# Antibody Fv substitutions against an Ammoniphilus HTH domain-containing protein

The binder covered a mixed surface on an HTH domain-containing protein from Ammoniphilus. Its light chain (LC) lay mainly against helices, while its heavy chain (HC) reached across strands, loops and the end of the target sequence, which may be one domain of a larger protein.

Target sequence: MNPNERMVTRIKSIYYYLKKKGNDVHSTELAEEFGYTTRTIQRDLKTLEYNNLIKNTGKGKWVVI

Starting design: VH: QVQLVQSGAEVKKPGASVKVSCKASGYTLATYYLNWVRQAPGQGLEWMGWIRAKYRYTDYAQKVQGRVTMTADTSTSTAYMDLRSLRSDDTAVYYCARSNPYKTGRALDVWGQGTTVTVSS VL: DIVMTQTPLSLSVTPGQPASISCKSSQSLQNIVGINWLYWYLQKPGQPPQLLIYEASNRFSGVPDRFSGSGSGTDFTLKISRVEAEDVGIYYCMQAIQSPYTFGQGTKVEIK

This is the structural model for those sequences.
Amino acid sequence: MNPNERMVTRIKSIYYYLKKKGNDVHSTELAEEFGYTTRTIQRDLKTLEYNNLIKNTGKGKWVVI
Amino acid sequence: QVQLVQSGAEVKKPGASVKVSCKASGYTLATYYLNWVRQAPGQGLEWMGWIRAKYRYTDYAQKVQGRVTMTADTSTSTAYMDLRSLRSDDTAVYYCARSNPYKTGRALDVWGQGTTVTVSS
Amino acid sequence: DIVMTQTPLSLSVTPGQPASISCKSSQSLQNIVGINWLYWYLQKPGQPPQLLIYEASNRFSGVPDRFSGSGSGTDFTLKISRVEAEDVGIYYCMQAIQSPYTFGQGTKVEIK
């Protein structure tokens, strides 16, 4: 699996985790759940936001659109 | 039983405003997105926007941006769509419709019965 | 805005025969998470629209299995394997990959 495919797989997993939770989720919970750095998770969240998949609800929390 | 019940028909003159209500029952209004969709007589469907009541976010179709305000009162489980500066081409049936992003994505899975708004001079 | 083009716009079907409706989008409806943000609705005479298919191919709860959706990217199809009298009405596809959400023109299905 090349680096781009690994990134897409990780981002997809984060999206479906947010979808399953049913409410907004803090980026630190995502970092703990997936075992990645906060920086990696925050970058992934920005990619999801750019793709109109999630929205920042304030105070580091994110919800699906 | 999930249900959306809308306010009654309205007749308005050009330049007036109309405020349509949409009362939700059988689920928590704040949890999901509420969309507004209209249908002019004999025409197709036109999405107007949504509100996310818990976070008070809105997204309006550019065509109605500046003339529309979507609000929600979670204490009464009622959403509102206020359309100002009415024109004859705003004559339509207005629907509210729910989206559950956690299950069916952006599908409009429950619809109100519709509210006829007639704008004539 | 993403333009949604349905064909045909009108369809007259002998009861018990299949029907097929095409929906084509001006841009891909598939995003980075692999979802096709395409939805099908039926508006029966005098009623609000009702959801049939979500995310291109998933039947909504309570929708008969004679309805099926397929397609990816820009080309989508709704099929009714055996049209019944209760299936008459106007069928709409909708994209929801981006704002504004946009509908096709509608396909009117009648029994002949």

All structures and binding effects were computed predictions, and none was measured. Numbering runs sequentially along each chain, with no antibody scheme. Binder residues are marked HC or LC.

## Trial 1: LC E to D at position 55

Changing LC E55 to D was flagged for a large predicted affinity loss. The glutamate, in CDR-L2, had only grazed target K19, and the variant could not be placed reliably on the target. A shorter acid may have weakened an attraction to that lysine, but so faint a contact did not explain the size of the loss.

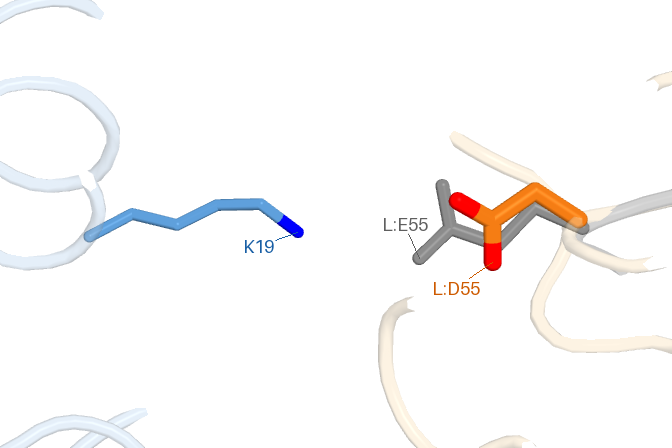
LC E to D at position 55, overlaid on the earlier pose, with the old side chain gray, the new one orange and target K19 blue. The close-ups each come from a single predicted structure, whose polar contacts are dashed; the discussion ignores those that don't recur across predictions.

## Trial 2: HC R to W at position 106

The predicted effect of W in place of HC R106 was strongly unfavorable. This CDR-H3 arginine had hydrogen-bonded to the backbone of target N52 and I65 and rested against I65. No dependable binding arrangement emerged with tryptophan, whose rigid, uncharged ring probably could not reproduce that bridge.

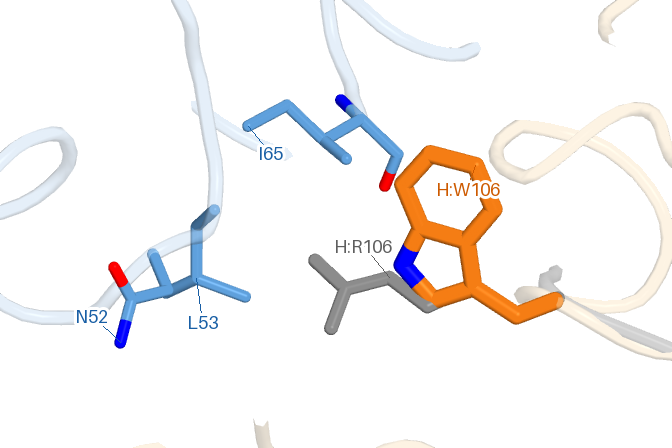
HC R to W at position 106, overlaid on the earlier pose beside target N52, L53 and I65.

## Trial 3: HC R to G at position 106

With G replacing HC R106, predicted affinity fell below that of the best design so far. Glycine made no lasting target contact, and losing the arginine's hydrogen bonds was the likely cost. Elsewhere, HC R52 replaced HC Y33 in bonding to the target V64 backbone, HC Y102 met target V63, and LC I32 left target V8.

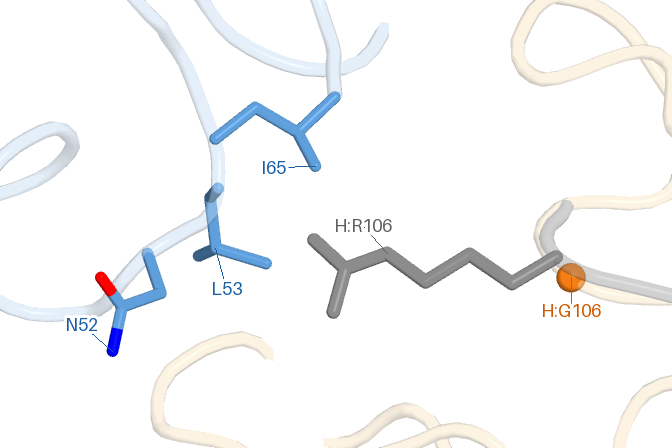
HC R to G at position 106, with target N52, L53 and I65.

## Trial 4: HC G to R at position 105

Substituting R for HC G105 pointed to a large loss of predicted affinity. The CDR-H3 glycine had just brushed target K19, and the variant gave no trustworthy complex. Crowding, repulsion from the lysine or reduced loop flexibility could each have contributed.

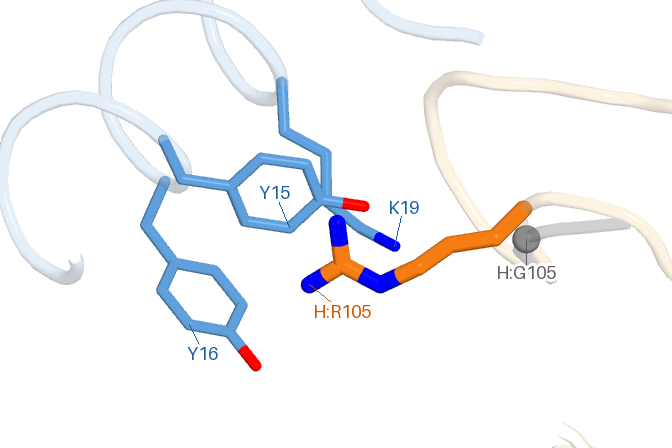
HC G to R at position 105, overlaid on the earlier pose near target Y15, Y16 and K19.

## Trial 5: LC I to N at position 32

Changing LC I32 to N was computed to be very unfavorable for binding. The isoleucine, in CDR-L1, had lain against target V8 and N51, whereas the variant's placement was uncertain. Asparagine is similar in size but polar, suggesting that this helical patch needed a nonpolar partner.

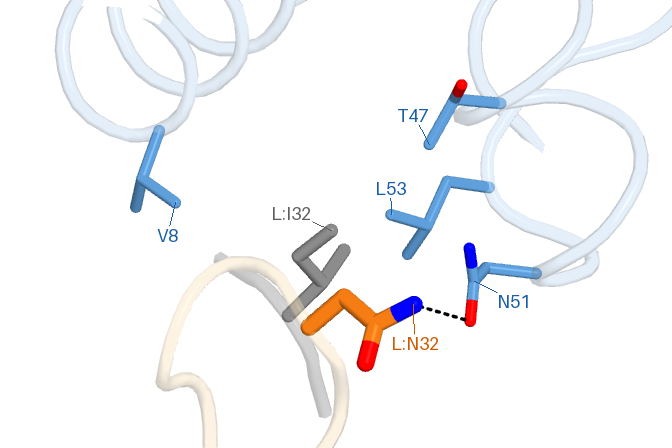
LC I to N at position 32, with target V8, T47, N51 and L53.

## Trial 6: LC I to V at position 97

With V in place of LC I97, predicted affinity was neither raised nor lowered. The shorter CDR-L3 side chain gave up only a glancing contact with target N52, which apparently contributed little. The substitution was not kept.

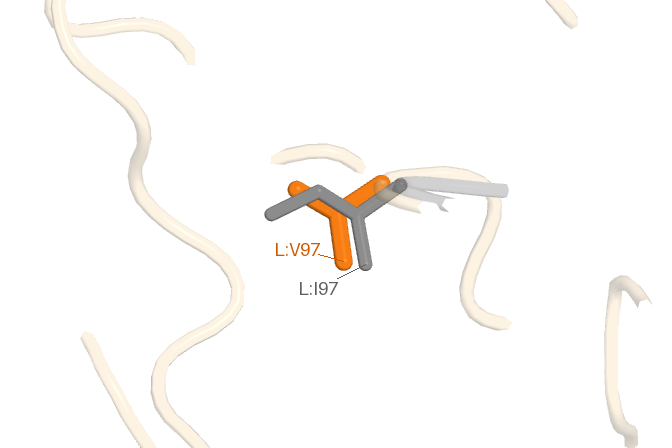
LC I to V at position 97, with no target residue near enough to be drawn.

## Trial 7: LC I to W at position 35

Replacing LC I35 with W was flagged for a predicted affinity loss. The CDR-L1 isoleucine had packed against target Y15. Tryptophan instead lay against target Y16 and K19 and hydrogen-bonded to Y16, while HC R106 lost its packing against target I65. The new contacts apparently did not repay the cost of accommodating a bulky ring.

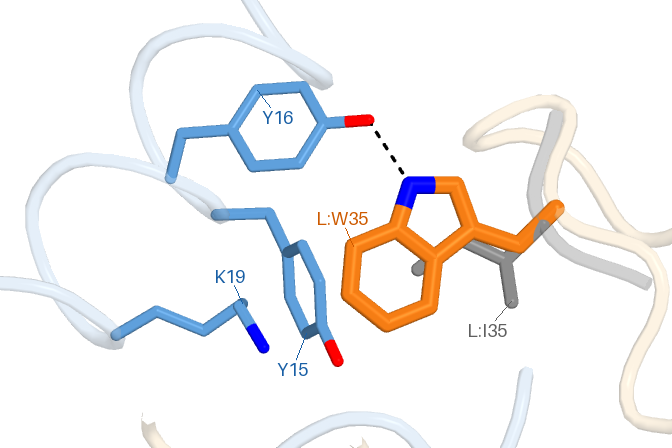
LC I to W at position 35, with target Y15, Y16 and K19.

## Trial 8: HC K to L at position 54

The modelled effect of L at HC K54 was neutral. The CDR-H2 lysine had hydrogen-bonded to target N23, and leucine found no steady partner. That bond seemed dispensable, as often happens when water can take over. Lysine stayed.

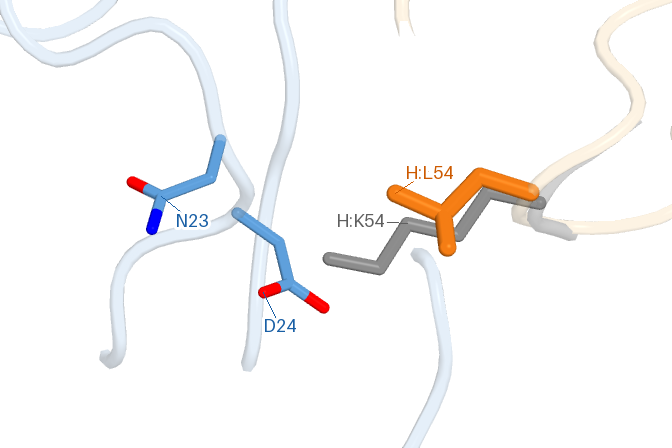
HC K to L at position 54, with target N23 and D24.

## Trial 9: LC N to K at position 31

Changing LC N31 to K lowered predicted affinity. The CDR-L1 lysine kept the asparagine's contact with target L53, and added packing against target N51 and a hydrogen bond to its backbone. HC P101 reached target I65, and HC Y102 reached target L18 and the V64 backbone.

However, HC Y55 lost its bond to the target D24 backbone, HC R106 its packing against target I65, and LC I32 its contact with target N51. The longer, charged side chain may have shifted the whole fit.

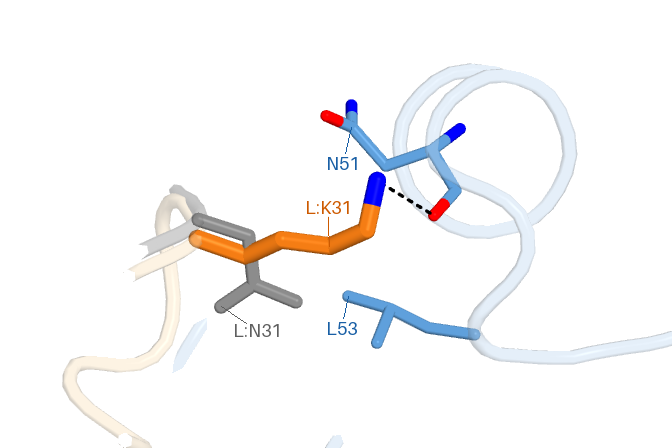
LC N to K at position 31, with target N51 and L53.

## Trial 10: HC Y to S at position 102

Substituting S for HC Y102 was flagged for a predicted affinity gain. The CDR-H3 tyrosine had pressed against target K19, G22 and V64, whereas serine hydrogen-bonded to the K19 backbone. HC R52 gained a bond to target N23, although packing was lost between HC P101 and target V64, HC R106 and target I65, and LC I32 and target V8.

A small hydroxyl side chain plausibly suited the exposed backbone near the helix end better than a ring. This variant replaced the start as the best design so far.

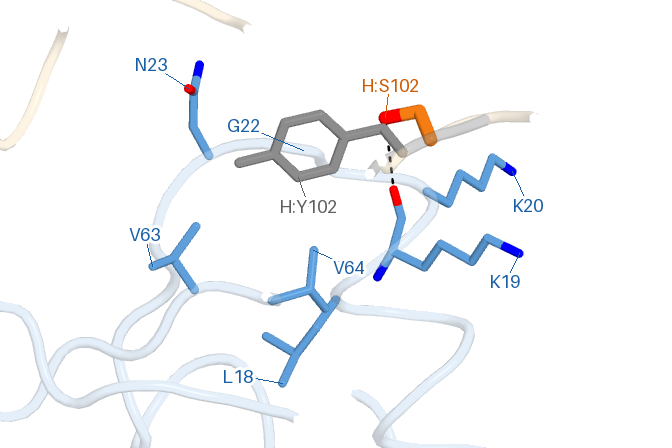
HC Y to S at position 102, with target residues including K19, G22, N23 and V64.

## Trial 11: HC R to T at position 52

Changing HC R52 to T was neutral for predicted binding. The CDR-H2 arginine had hydrogen-bonded to target N23 and the G22 backbone. Threonine had no persistent contact, while LC I35 settled against target Y15. The arginine's bonds appeared expendable, but the substitution was not carried forward.

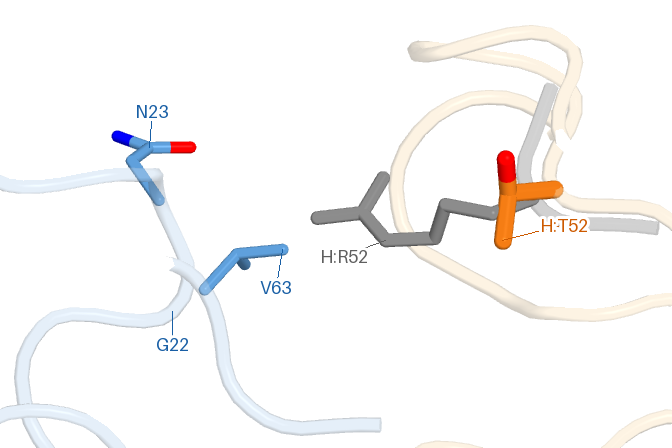
HC R to T at position 52, with target G22, N23 and V63.

## Trial 12: HC R to K at position 106

Relative to the best design so far, K in place of HC R106 lowered predicted affinity. Lysine kept the bond to the target N52 backbone and lay against target I65, but no longer bonded to it. HC P101 regained target V64, and HC R52 lost its bond to target N23. Positive charge alone seemed insufficient: the W, G and K variants together suggested that arginine's branched hydrogen-bonding tip mattered.

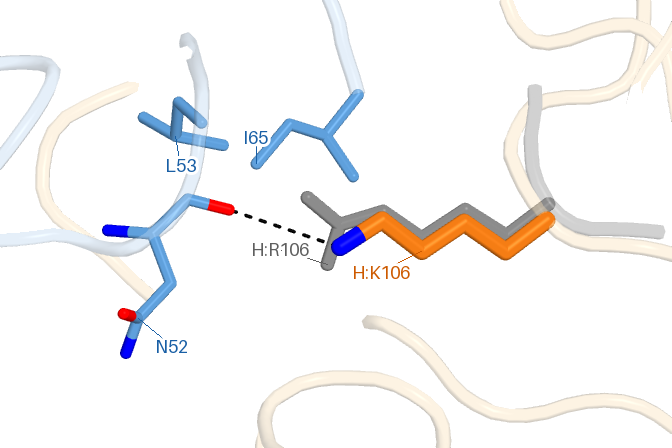
HC R to K at position 106, with target N52, L53 and I65.

## Trial 13: HC R to Y at position 52

Replacing HC R52 with Y pointed to little change in predicted affinity. Tyrosine exchanged the hydrogen bonds to target G22 and N23 for packing against target V63. Like threonine, it suggested a tolerant position, and arginine was retained.

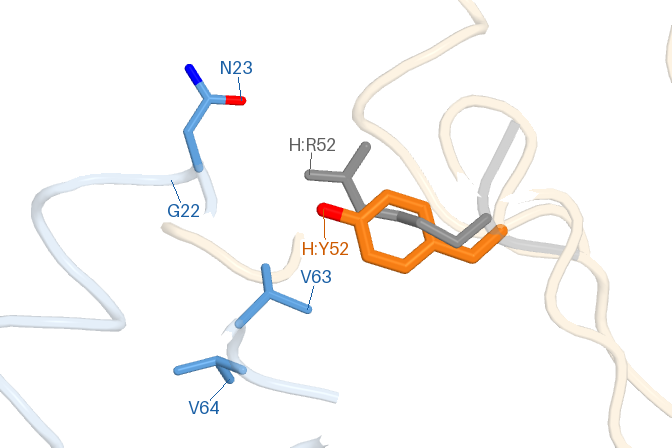
HC R to Y at position 52, with target G22, N23, V63 and V64.

## Trial 14: LC N to I at position 31

The computed effect of I at LC N31 was unfavorable. Either side chain rested against target L53, and the variant added packing between LC I35 and target Y15, so the contacts did not explain the loss. Since lysine also fared worse, asparagine may have helped shape CDR-L1.

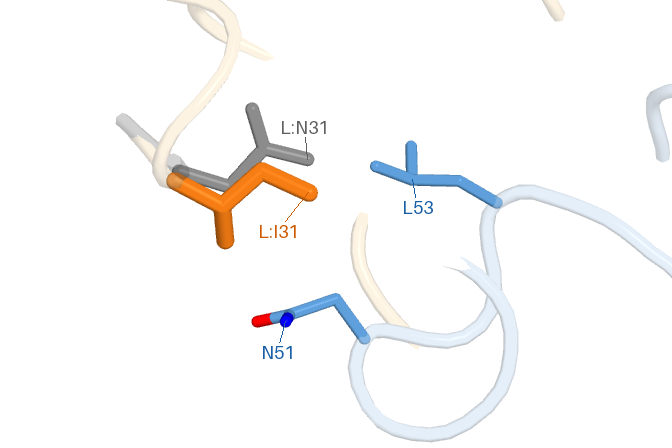
LC N to I at position 31, with target N51 and L53.

## Trial 15: HC T to D at position 31

With D replacing HC T31, predicted affinity rose. The CDR-H1 threonine had no steady target contact, and aspartate only skimmed target N23, too little to account for the gain. Longer-range attraction to target K19, K20 and K21 was one possible reason. The substitution joined HC S102 in the best design so far.

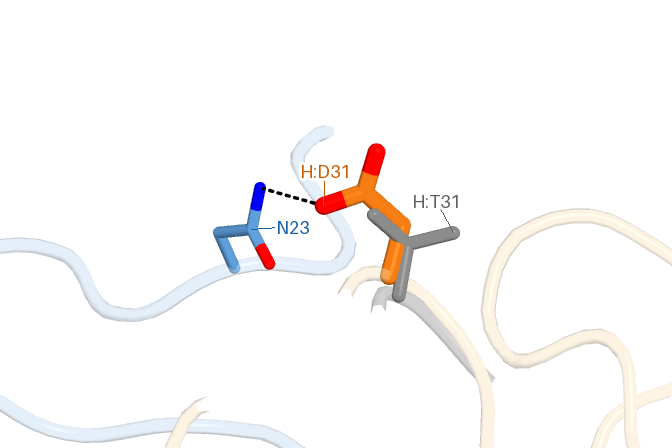
HC T to D at position 31, with target N23.

## Trial 16: HC Y to L at position 57

Changing HC Y57 to L was flagged for a predicted affinity gain. The CDR-H2 tyrosine had lain across target K55 and T57 and hydrogen-bonded to the N56 backbone. Leucine kept only the K55 contact, while LC I32 regained target V8. A smaller nonpolar side chain on this strand may have let the Fv seat better. The substitution was carried forward.

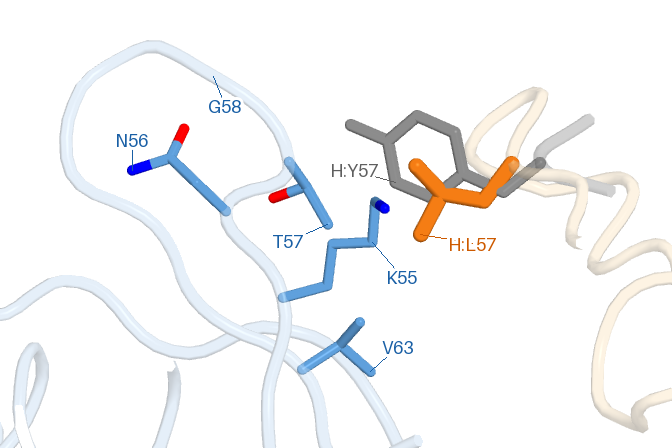
HC Y to L at position 57, with target K55, N56, T57, G58 and V63.

## Trial 17: LC W to V at position 37

The predicted effect of V in place of LC W37 was neutral. The CDR-L1 tryptophan had covered target Y15 and L53, and valine made no lasting contact. LC I32 lost target V8, while the LC I97 backbone gained a hydrogen bond to target N52, perhaps compensating. Tryptophan stayed.

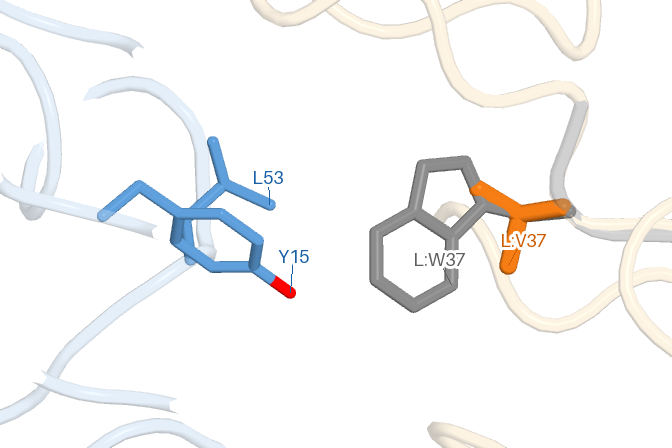
LC W to V at position 37, with target Y15 and L53.

## The final design and what the predictions favored

The overall best was the design from trial 16. It combined HC T to D at position 31, HC Y to L at position 57 and HC Y to S at position 102. It was predicted to bind far better than the start, with a confidently modelled interface.

Final design: VH: QVQLVQSGAEVKKPGASVKVSCKASGYTLADYYLNWVRQAPGQGLEWMGWIRAKYRLTDYAQKVQGRVTMTADTSTSTAYMDLRSLRSDDTAVYYCARSNPSKTGRALDVWGQGTTVTVSS VL: DIVMTQTPLSLSVTPGQPASISCKSSQSLQNIVGINWLYWYLQKPGQPPQLLIYEASNRFSGVPDRFSGSGSGTDFTLKISRVEAEDVGIYYCMQAIQSPYTFGQGTKVEIK

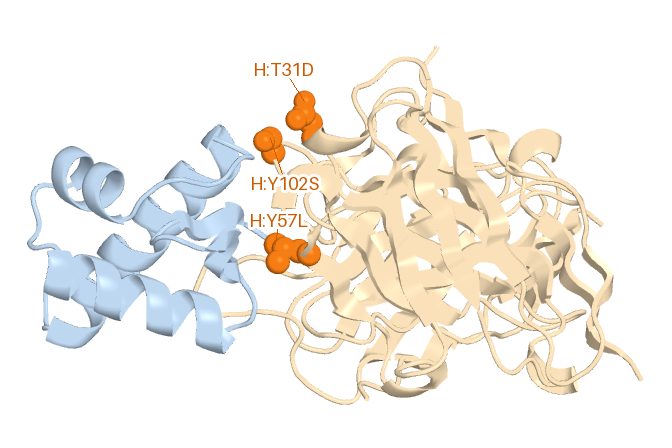
The final complex, with the target pale blue, the binder pale orange and the side chains that differ from the start as orange spheres.

On the heavy chain, the predictions favored arginine at 106 to bridge the backbone of target N52 and I65, with a small polar serine at 102 and glycine at 105 beside target K19. They also preferred leucine to tyrosine at HC 57 and aspartate to threonine at HC 31. HC Y33 and W50 met target I65, and HC Y55 engaged target N23, D24, T57 and V63, but these aromatics were never varied.

On the light chain, the predictions favored nonpolar isoleucines at 32 and 35 against the target helices, flanking the untested LC V33, along with asparagine at 31 and glutamate at 55. HC 52 and 54 and LC 37 and 97 tolerated the substitutions tried.

The predictions argued most strongly against tryptophan at HC 106, arginine at HC 105, polar asparagine at LC 32 and a shorter acid at LC 55. They also disfavored glycine or lysine at HC 106, lysine or isoleucine at LC 31 and tryptophan at LC 35, even where these added contacts.